Biochemist: The site on this XRE-family helix-turn-helix transcriptional regulator from Enterobacterales mixes greasy leucines with charged side chains. How does a nanobody cover the leucines without stranding charges away from water?

The target sequence is MVPKRLKEARMEAGLSQAKLSQLLSVEEGVNTRSRFSSYEVGRTEPPFSLVKKIAELLDYPANYFYTEDDDFAKAVLQFHRERTDPESNPHYNSVVIEARKLSSKLDKVRKTVAQLNEYLKE

The starting nanobody is DVQLVESGGGLVQPGGSLRLSCAASESIISLYNMAWYRQGPGEQRELVAVILRSGTTYYADSVKGRFTISRDNAKNMVYLLMSNLRPEDTAVYYCNRFSGGPWGQGTQVTVSS

Structural biologist: Every structure and outcome here is computed, not measured. Numbering runs sequentially along each chain, without an antibody scheme.

Biochemist: What about Ser54Asn + Tyr58Leu + Tyr59Phe, in the binder's CDR2 loop?

Structural biologist: Ser54 hydrogen-bonds to target Glu56, Tyr58 lies against target Leu23, Leu24 and Leu57, and Tyr59's backbone bonds to target Gln22. The modelled interface deteriorates sharply. No reliable pose emerges; losing the ring over the leucines is one plausible cause.

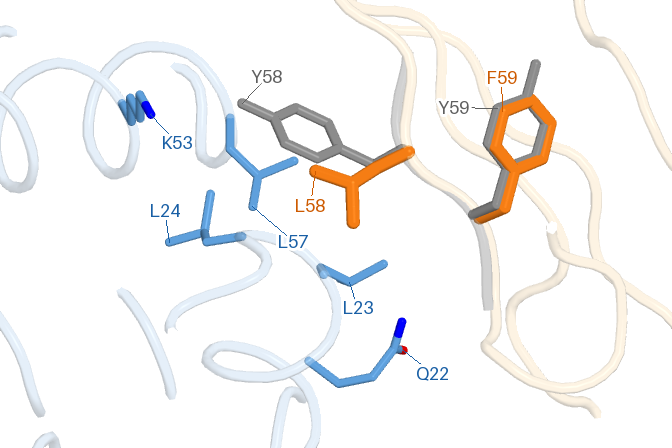
Tyr58Leu and Tyr59Phe overlaid on the earlier pose, with old side chains gray, new ones orange, and target Gln22, Leu23, Leu24 and Leu57 blue. Dashes in these pictures mark polar contacts in a single prediction; the description keeps to bonds found in a majority of the models.

Biochemist: And Leu31Trp + Ser54Asn + Phe98Ser, again from the start?

Structural biologist: Besides Ser54, this replaces CDR1's Leu31, resting on target Pro86, and CDR3's Phe98, on target Leu15 and Leu57. Predicted affinity is far lower. The binder cannot be placed with confidence, perhaps because serine leaves those leucines uncovered.

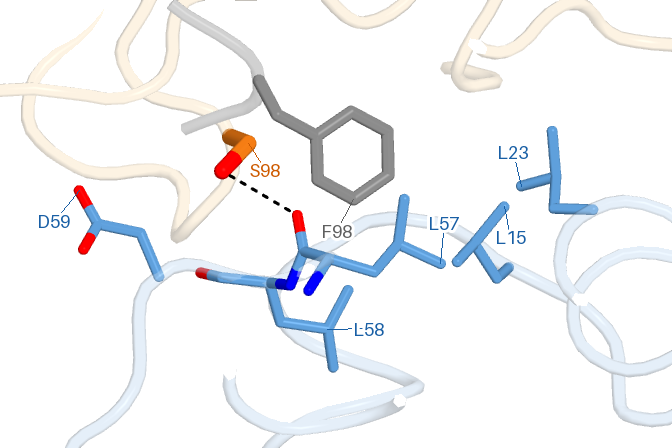
Phe98Ser beside target Leu15, Leu57 and Leu58.

Biochemist: What does Leu52Thr + Tyr58Phe + Phe98Leu do?

Structural biologist: CDR2's Leu52 touches target Glu56 and Leu57, while both aromatics cover leucines. The modelled interface improves, making this the current lead. Thr52 hydrogen-bonds to target Glu56, Phe58 keeps the tyrosine's partners, and Leu98 meets target Leu57 and Leu58. Binder Glu46 and Leu47 gain bonds to target Lys19, and Val50 reaches target Leu57, though Tyr59 and Asp61 lose bonds to target Gln22. Giving the glutamate a hydroxyl partner may help, but no mutation is isolated.

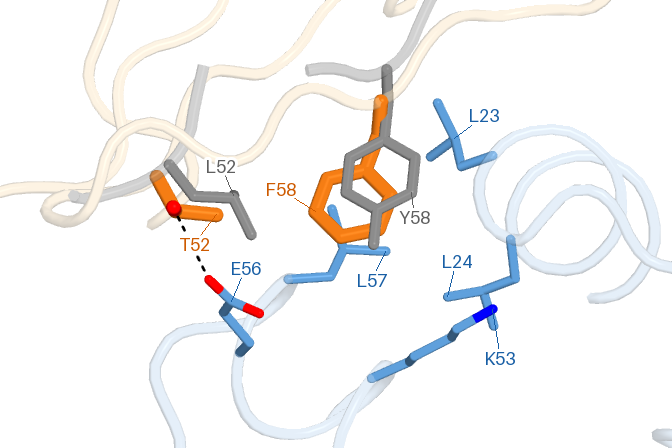
Tyr58Phe and Leu52Thr with target Leu23, Leu24, Glu56 and Leu57.

Biochemist: From that lead, how does Leu31Glu + Tyr32Asp + Leu98Ile fare?

Structural biologist: Leu31 sits on target Pro86 and Leu98 on the leucines; CDR1's Tyr32 has no stable partner. This design is much less likely to bind, by the model. Glu31 shifts to target Thr84, and Asp32 approaches target Asp59, suggesting repulsion. Ile98 keeps its contacts, but binder Leu47 and Phe58 lose some leucine packing.

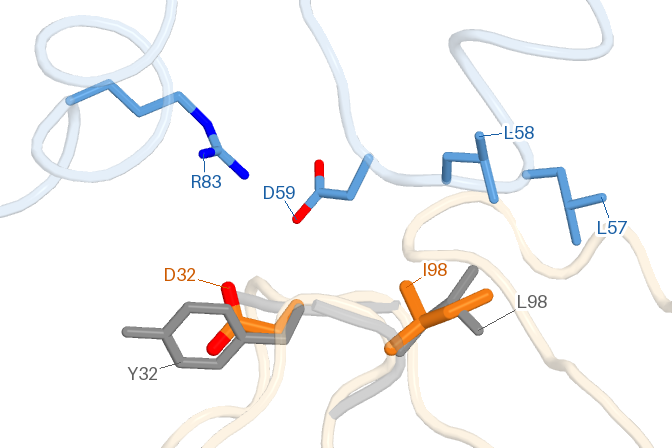
Leu98Ile and Tyr32Asp near target Leu57, Leu58 and Asp59, with the old binder overlaid on the new pose.

Biochemist: Leu31Thr + Thr56Arg + Leu98Asp?

Structural biologist: CDR2's Thr56 hydrogen-bonds to target Glu56, while the binder leucines cover target Pro86, Leu57 and Leu58. These mutations are expected to reduce affinity greatly. There is no dependable pose, but burying aspartate among leucines is probably costly.

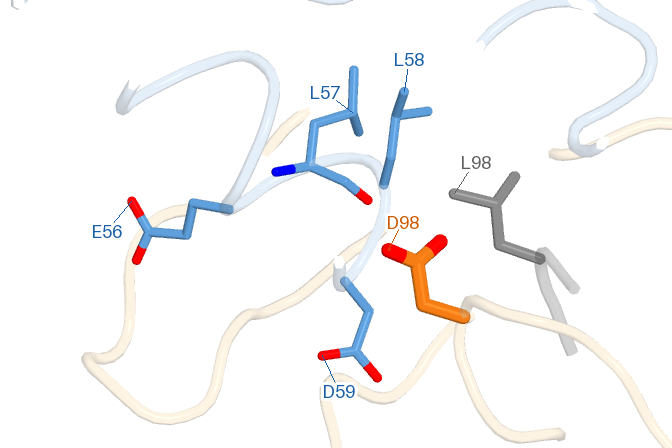
Leu98Asp beside target Glu56, Leu57, Leu58 and Asp59.

Biochemist: What about Thr52Val + Arg53Gly + Leu98Ile?

Structural biologist: Thr52 bonds to target Glu56, CDR2's Arg53 forms a salt bridge with target Asp59, and Leu98 touches the leucines. Predicted affinity is lower. Val52 and Ile98 preserve the packing, but the hydrogen bond and bridge vanish, as does binder Lys64's bond to target Gln22. Those polar losses may explain it.

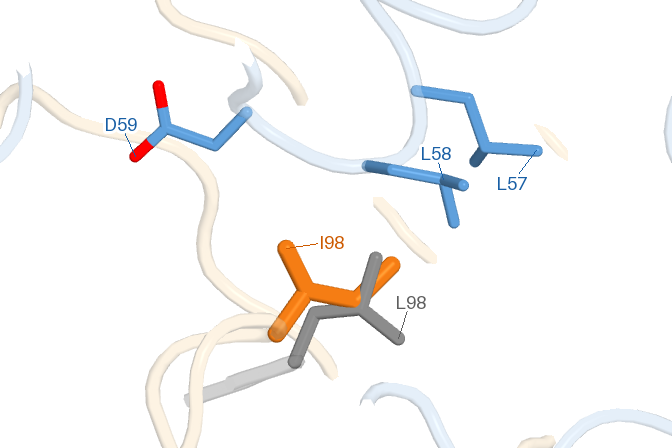
Leu98Ile with target Leu57, Leu58 and Asp59.

Biochemist: And Ser54Leu + Thr56Pro + Tyr59Asn?

Structural biologist: Ser54 and Thr56 both bond to target Glu56; Tyr59 now only grazes target Gln22 and Leu23. The modelled interface deteriorates severely, leaving no trustworthy pose. Neither leucine nor proline offers a hydroxyl, and proline may also distort the loop.

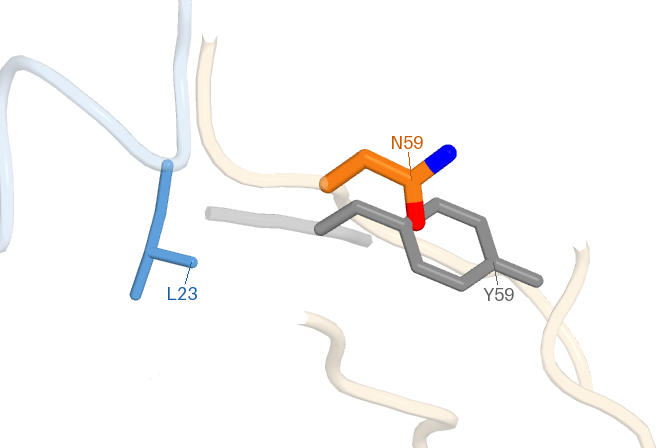
Tyr59Asn near target Leu23.

Biochemist: What happens with Val50Leu + Arg53Val + Ser54Asn?

Structural biologist: These CDR2 residues contact target Leu57, Asp59 and Glu56, respectively. Predicted affinity is about unchanged, so the current lead stays. Leu50 keeps its contact, Val53 loses the bridge, and Asn54 merely brushes the glutamate. Binder Leu98 gains target Ala13, so packing may offset the polar losses.

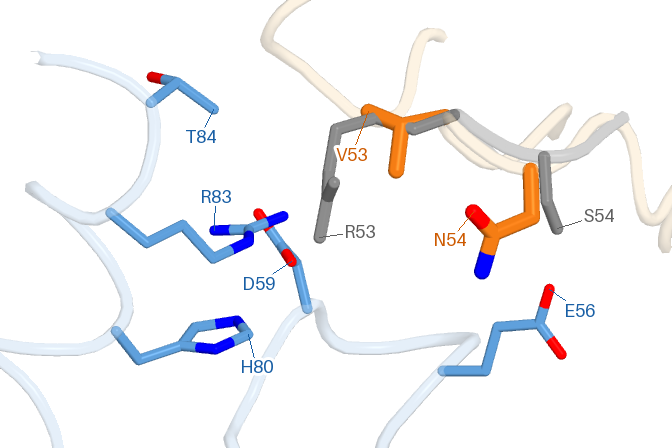
Arg53Val and Ser54Asn near target Glu56 and Asp59.

Biochemist: Tyr32Ile + Ser54Asp + Phe58Thr?

Structural biologist: Tyr32 is unengaged, Ser54 bonds to target Glu56, and Phe58 spans the leucine patch. By the model, binding is far less likely. No convincing pose appears; aspartate could repel the glutamate, and threonine is probably too small for the patch.

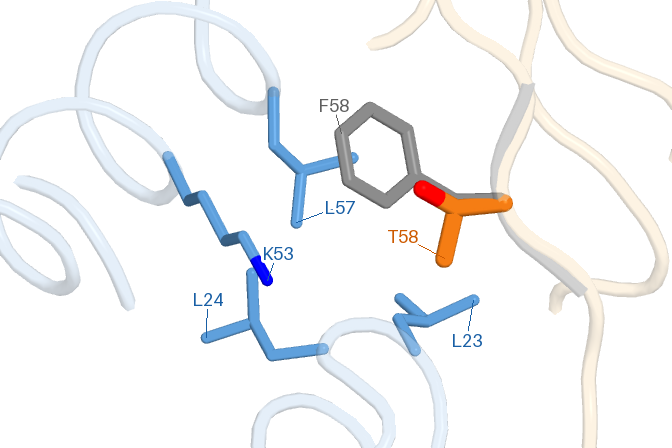
Phe58Thr overlaid on the earlier pose, with target Leu23, Leu24 and Leu57.

Biochemist: How about Leu31Tyr + Thr52Asn + Leu98Trp?

Structural biologist: Leu31 touches target Pro86, Thr52 target Glu56, and Leu98 target Leu57 and Leu58. Predicted affinity is much lower, and the binder's placement is uncertain. Tryptophan may be too bulky, or asparagine a poor substitute for the hydroxyl.

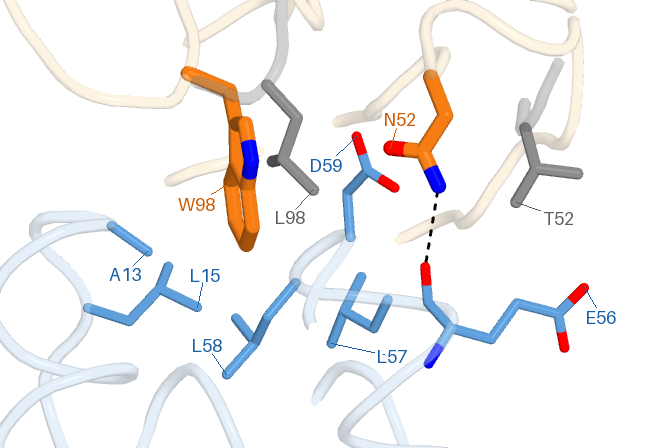
Leu98Trp and Thr52Asn with target Leu15, Glu56, Leu57 and Leu58.

Biochemist: And Leu31Glu + Asn33Tyr + Tyr59Phe?

Structural biologist: CDR1's Asn33 bonds to the backbone of target Glu56 and Leu57 and touches target Asp59. Leu31 covers the proline, and Tyr59 makes glancing contact. The modelled interface deteriorates greatly, with no settled pose. Tyrosine probably cannot reproduce asparagine's close backbone bonds, though Glu31 may share the blame.

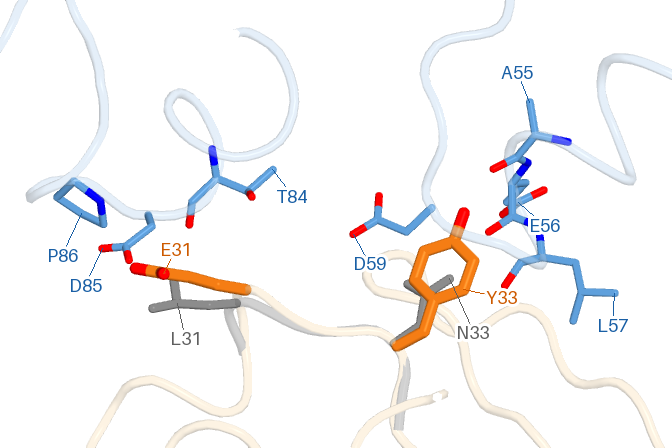
Asn33Tyr and Leu31Glu overlaid on the earlier pose, with target Glu56, Leu57, Asp59 and Pro86.

Biochemist: What does Arg53Thr + Phe58His + Leu98Phe do?

Structural biologist: Arg53 pairs with target Asp59, and the others cover leucines. The combination is expected to reduce affinity sharply. Phe98 retains the packing, but Thr53 loses the bridge, and His58 bonds to target Leu23's backbone while releasing target Leu24. The framework's bonds to target Lys19 also go, although bonds to target Gln22 return. Histidine may be too polar here.

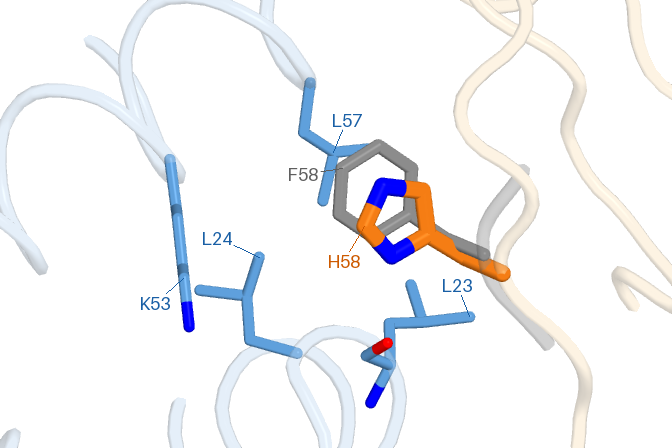
Phe58His against target Leu23, Leu24 and Leu57.

Biochemist: Thr52Leu + Phe58Tyr + Gly101Thr?

Structural biologist: Thr52 bonds to target Glu56, Phe58 covers leucines, and CDR3's Gly101 has no lasting contact. Predicted affinity is lower. The restored Leu52 and Tyr58 pack as they originally do, and Thr101 stays unengaged. Binder positions 52 and 56 both stop hydrogen-bonding to the glutamate, which suggests that this network matters.

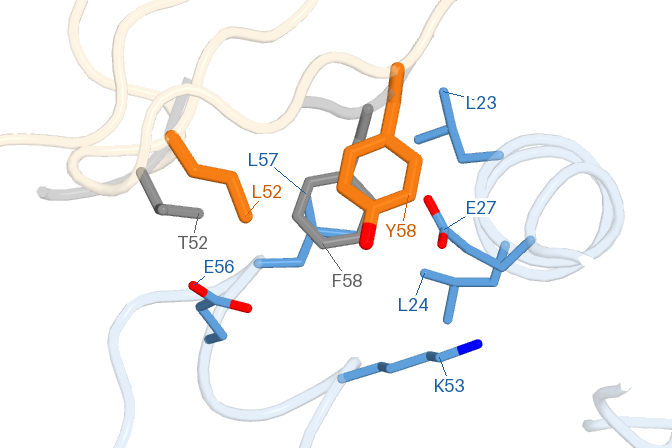
Phe58Tyr and Thr52Leu with target Leu23, Leu24, Glu56 and Leu57.

Biochemist: And Ser30Gln + Leu31Tyr + Arg53Lys?

Structural biologist: CDR1's Ser30 has no regular partner, Leu31 touches target Pro86, and Arg53 pairs with target Asp59. This design is more likely to bind, by the model, and becomes the current lead. Gln30 stays free, while Tyr31 and Lys53 inherit the old partners. Binder Tyr32 now bonds to target Asp85 and touches Pro86, although Leu98 leaves target Leu58. CDR1 may be better seated, and Tyr31's earlier poor showing probably reflects its companions.

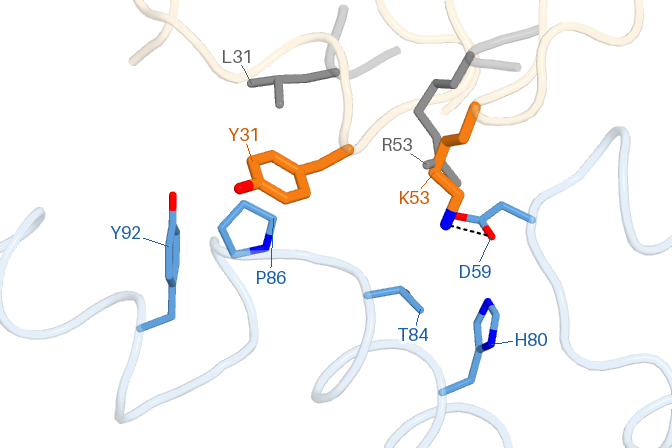
Arg53Lys and Leu31Tyr with target Asp59, Thr84, Pro86 and Tyr92.

Biochemist: From there, Ser54Gln + Tyr59Phe + Ser99Lys?

Structural biologist: Ser54 bonds to target Glu56, Tyr59 skims target Gln22 and Leu23, and CDR3's Ser99 is unengaged. The mutations are expected to enhance affinity, and all pass into the current lead. Gln54 rests against the glutamate, Phe59 remains peripheral, and Tyr32 leaves target Pro86. Lys99 forms salt bridges with target Asp85 and Glu87, a plausible source of the gain, though it is not tested alone.

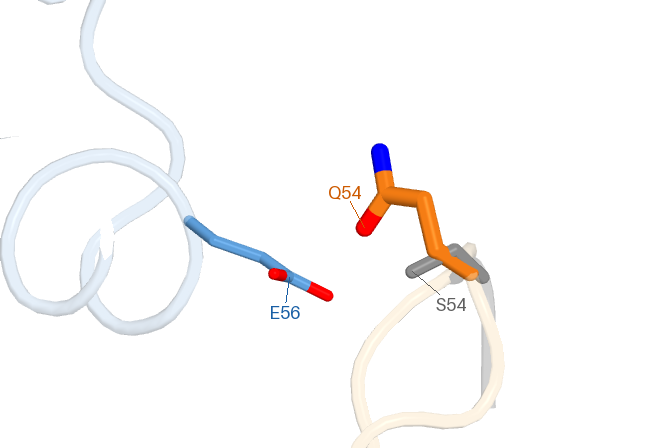
Ser54Gln beside target Glu56.

Biochemist: What about Tyr31Asn + Tyr32Arg + Phe59Ile?

Structural biologist: Tyr31 covers target Pro86, Tyr32 bonds to target Asp85, and Phe59 grazes target Gln22 and Leu23. Predicted affinity is far lower. Ile59 stays marginal, and Asn31 only brushes target Thr84. Arg32 bridges to target Asp85 and Glu87, but binder Arg97 and Lys99 lose their bridges there. Arginine seems merely to displace existing partners while the proline goes uncovered.

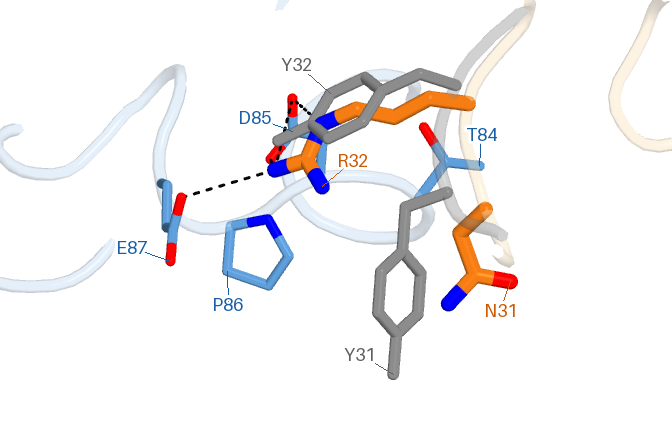
Tyr32Arg and Tyr31Asn with target Thr84, Asp85, Pro86 and Glu87.

Biochemist: Which design is best overall?

Structural biologist: The one carrying Ser30Gln + Leu31Tyr + Leu52Thr + Arg53Lys + Ser54Gln + Tyr58Phe + Tyr59Phe + Phe98Leu + Ser99Lys. Its predicted affinity is far higher than the starting design's, and its interface is modelled confidently.

Its sequence is DVQLVESGGGLVQPGGSLRLSCAASESIIQYYNMAWYRQGPGEQRELVAVITKQGTTFFADSVKGRFTISRDNAKNMVYLLMSNLRPEDTAVYYCNRLKGGPWGQGTQVTVSS

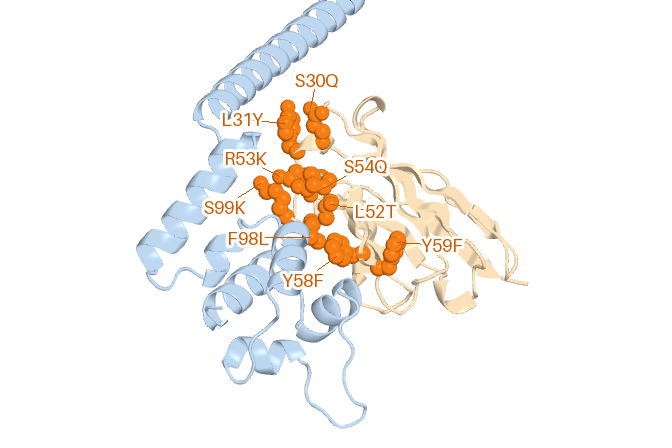
The final complex, with the target pale blue, the binder pale orange, and side chains that differ from the start as orange spheres.

Biochemist: So what does this target want from a binder?

Structural biologist: The predictions favor a hydrophobic center with matched polar edges. Target Leu23, Leu24 and Leu57 take a nonpolar ring at binder position 58, supported by aliphatic Leu47, Val50 and Leu98. Target Glu56 suits small hydroxyl donors at 52 and 56, while binder Asn33 holds the nearby backbone. Tyrosines at 31 and 32 meet target Pro86 and Asp85. Positive side chains at 53, 97 and 99 complement target Asp59, Asp85 and Glu87, although the bridge from 53 appears replaceable, and framework Glu46 pairs with target Lys19.

Because the mutations come in groups, individual preferences remain inferences. Still, the predictions disfavor small or strongly polar residues at binder position 58, polar or oversized ones at 98, acids near the target's acids, removal of the hydroxyls at 52 and 56, and new charges that compete for partners already engaged.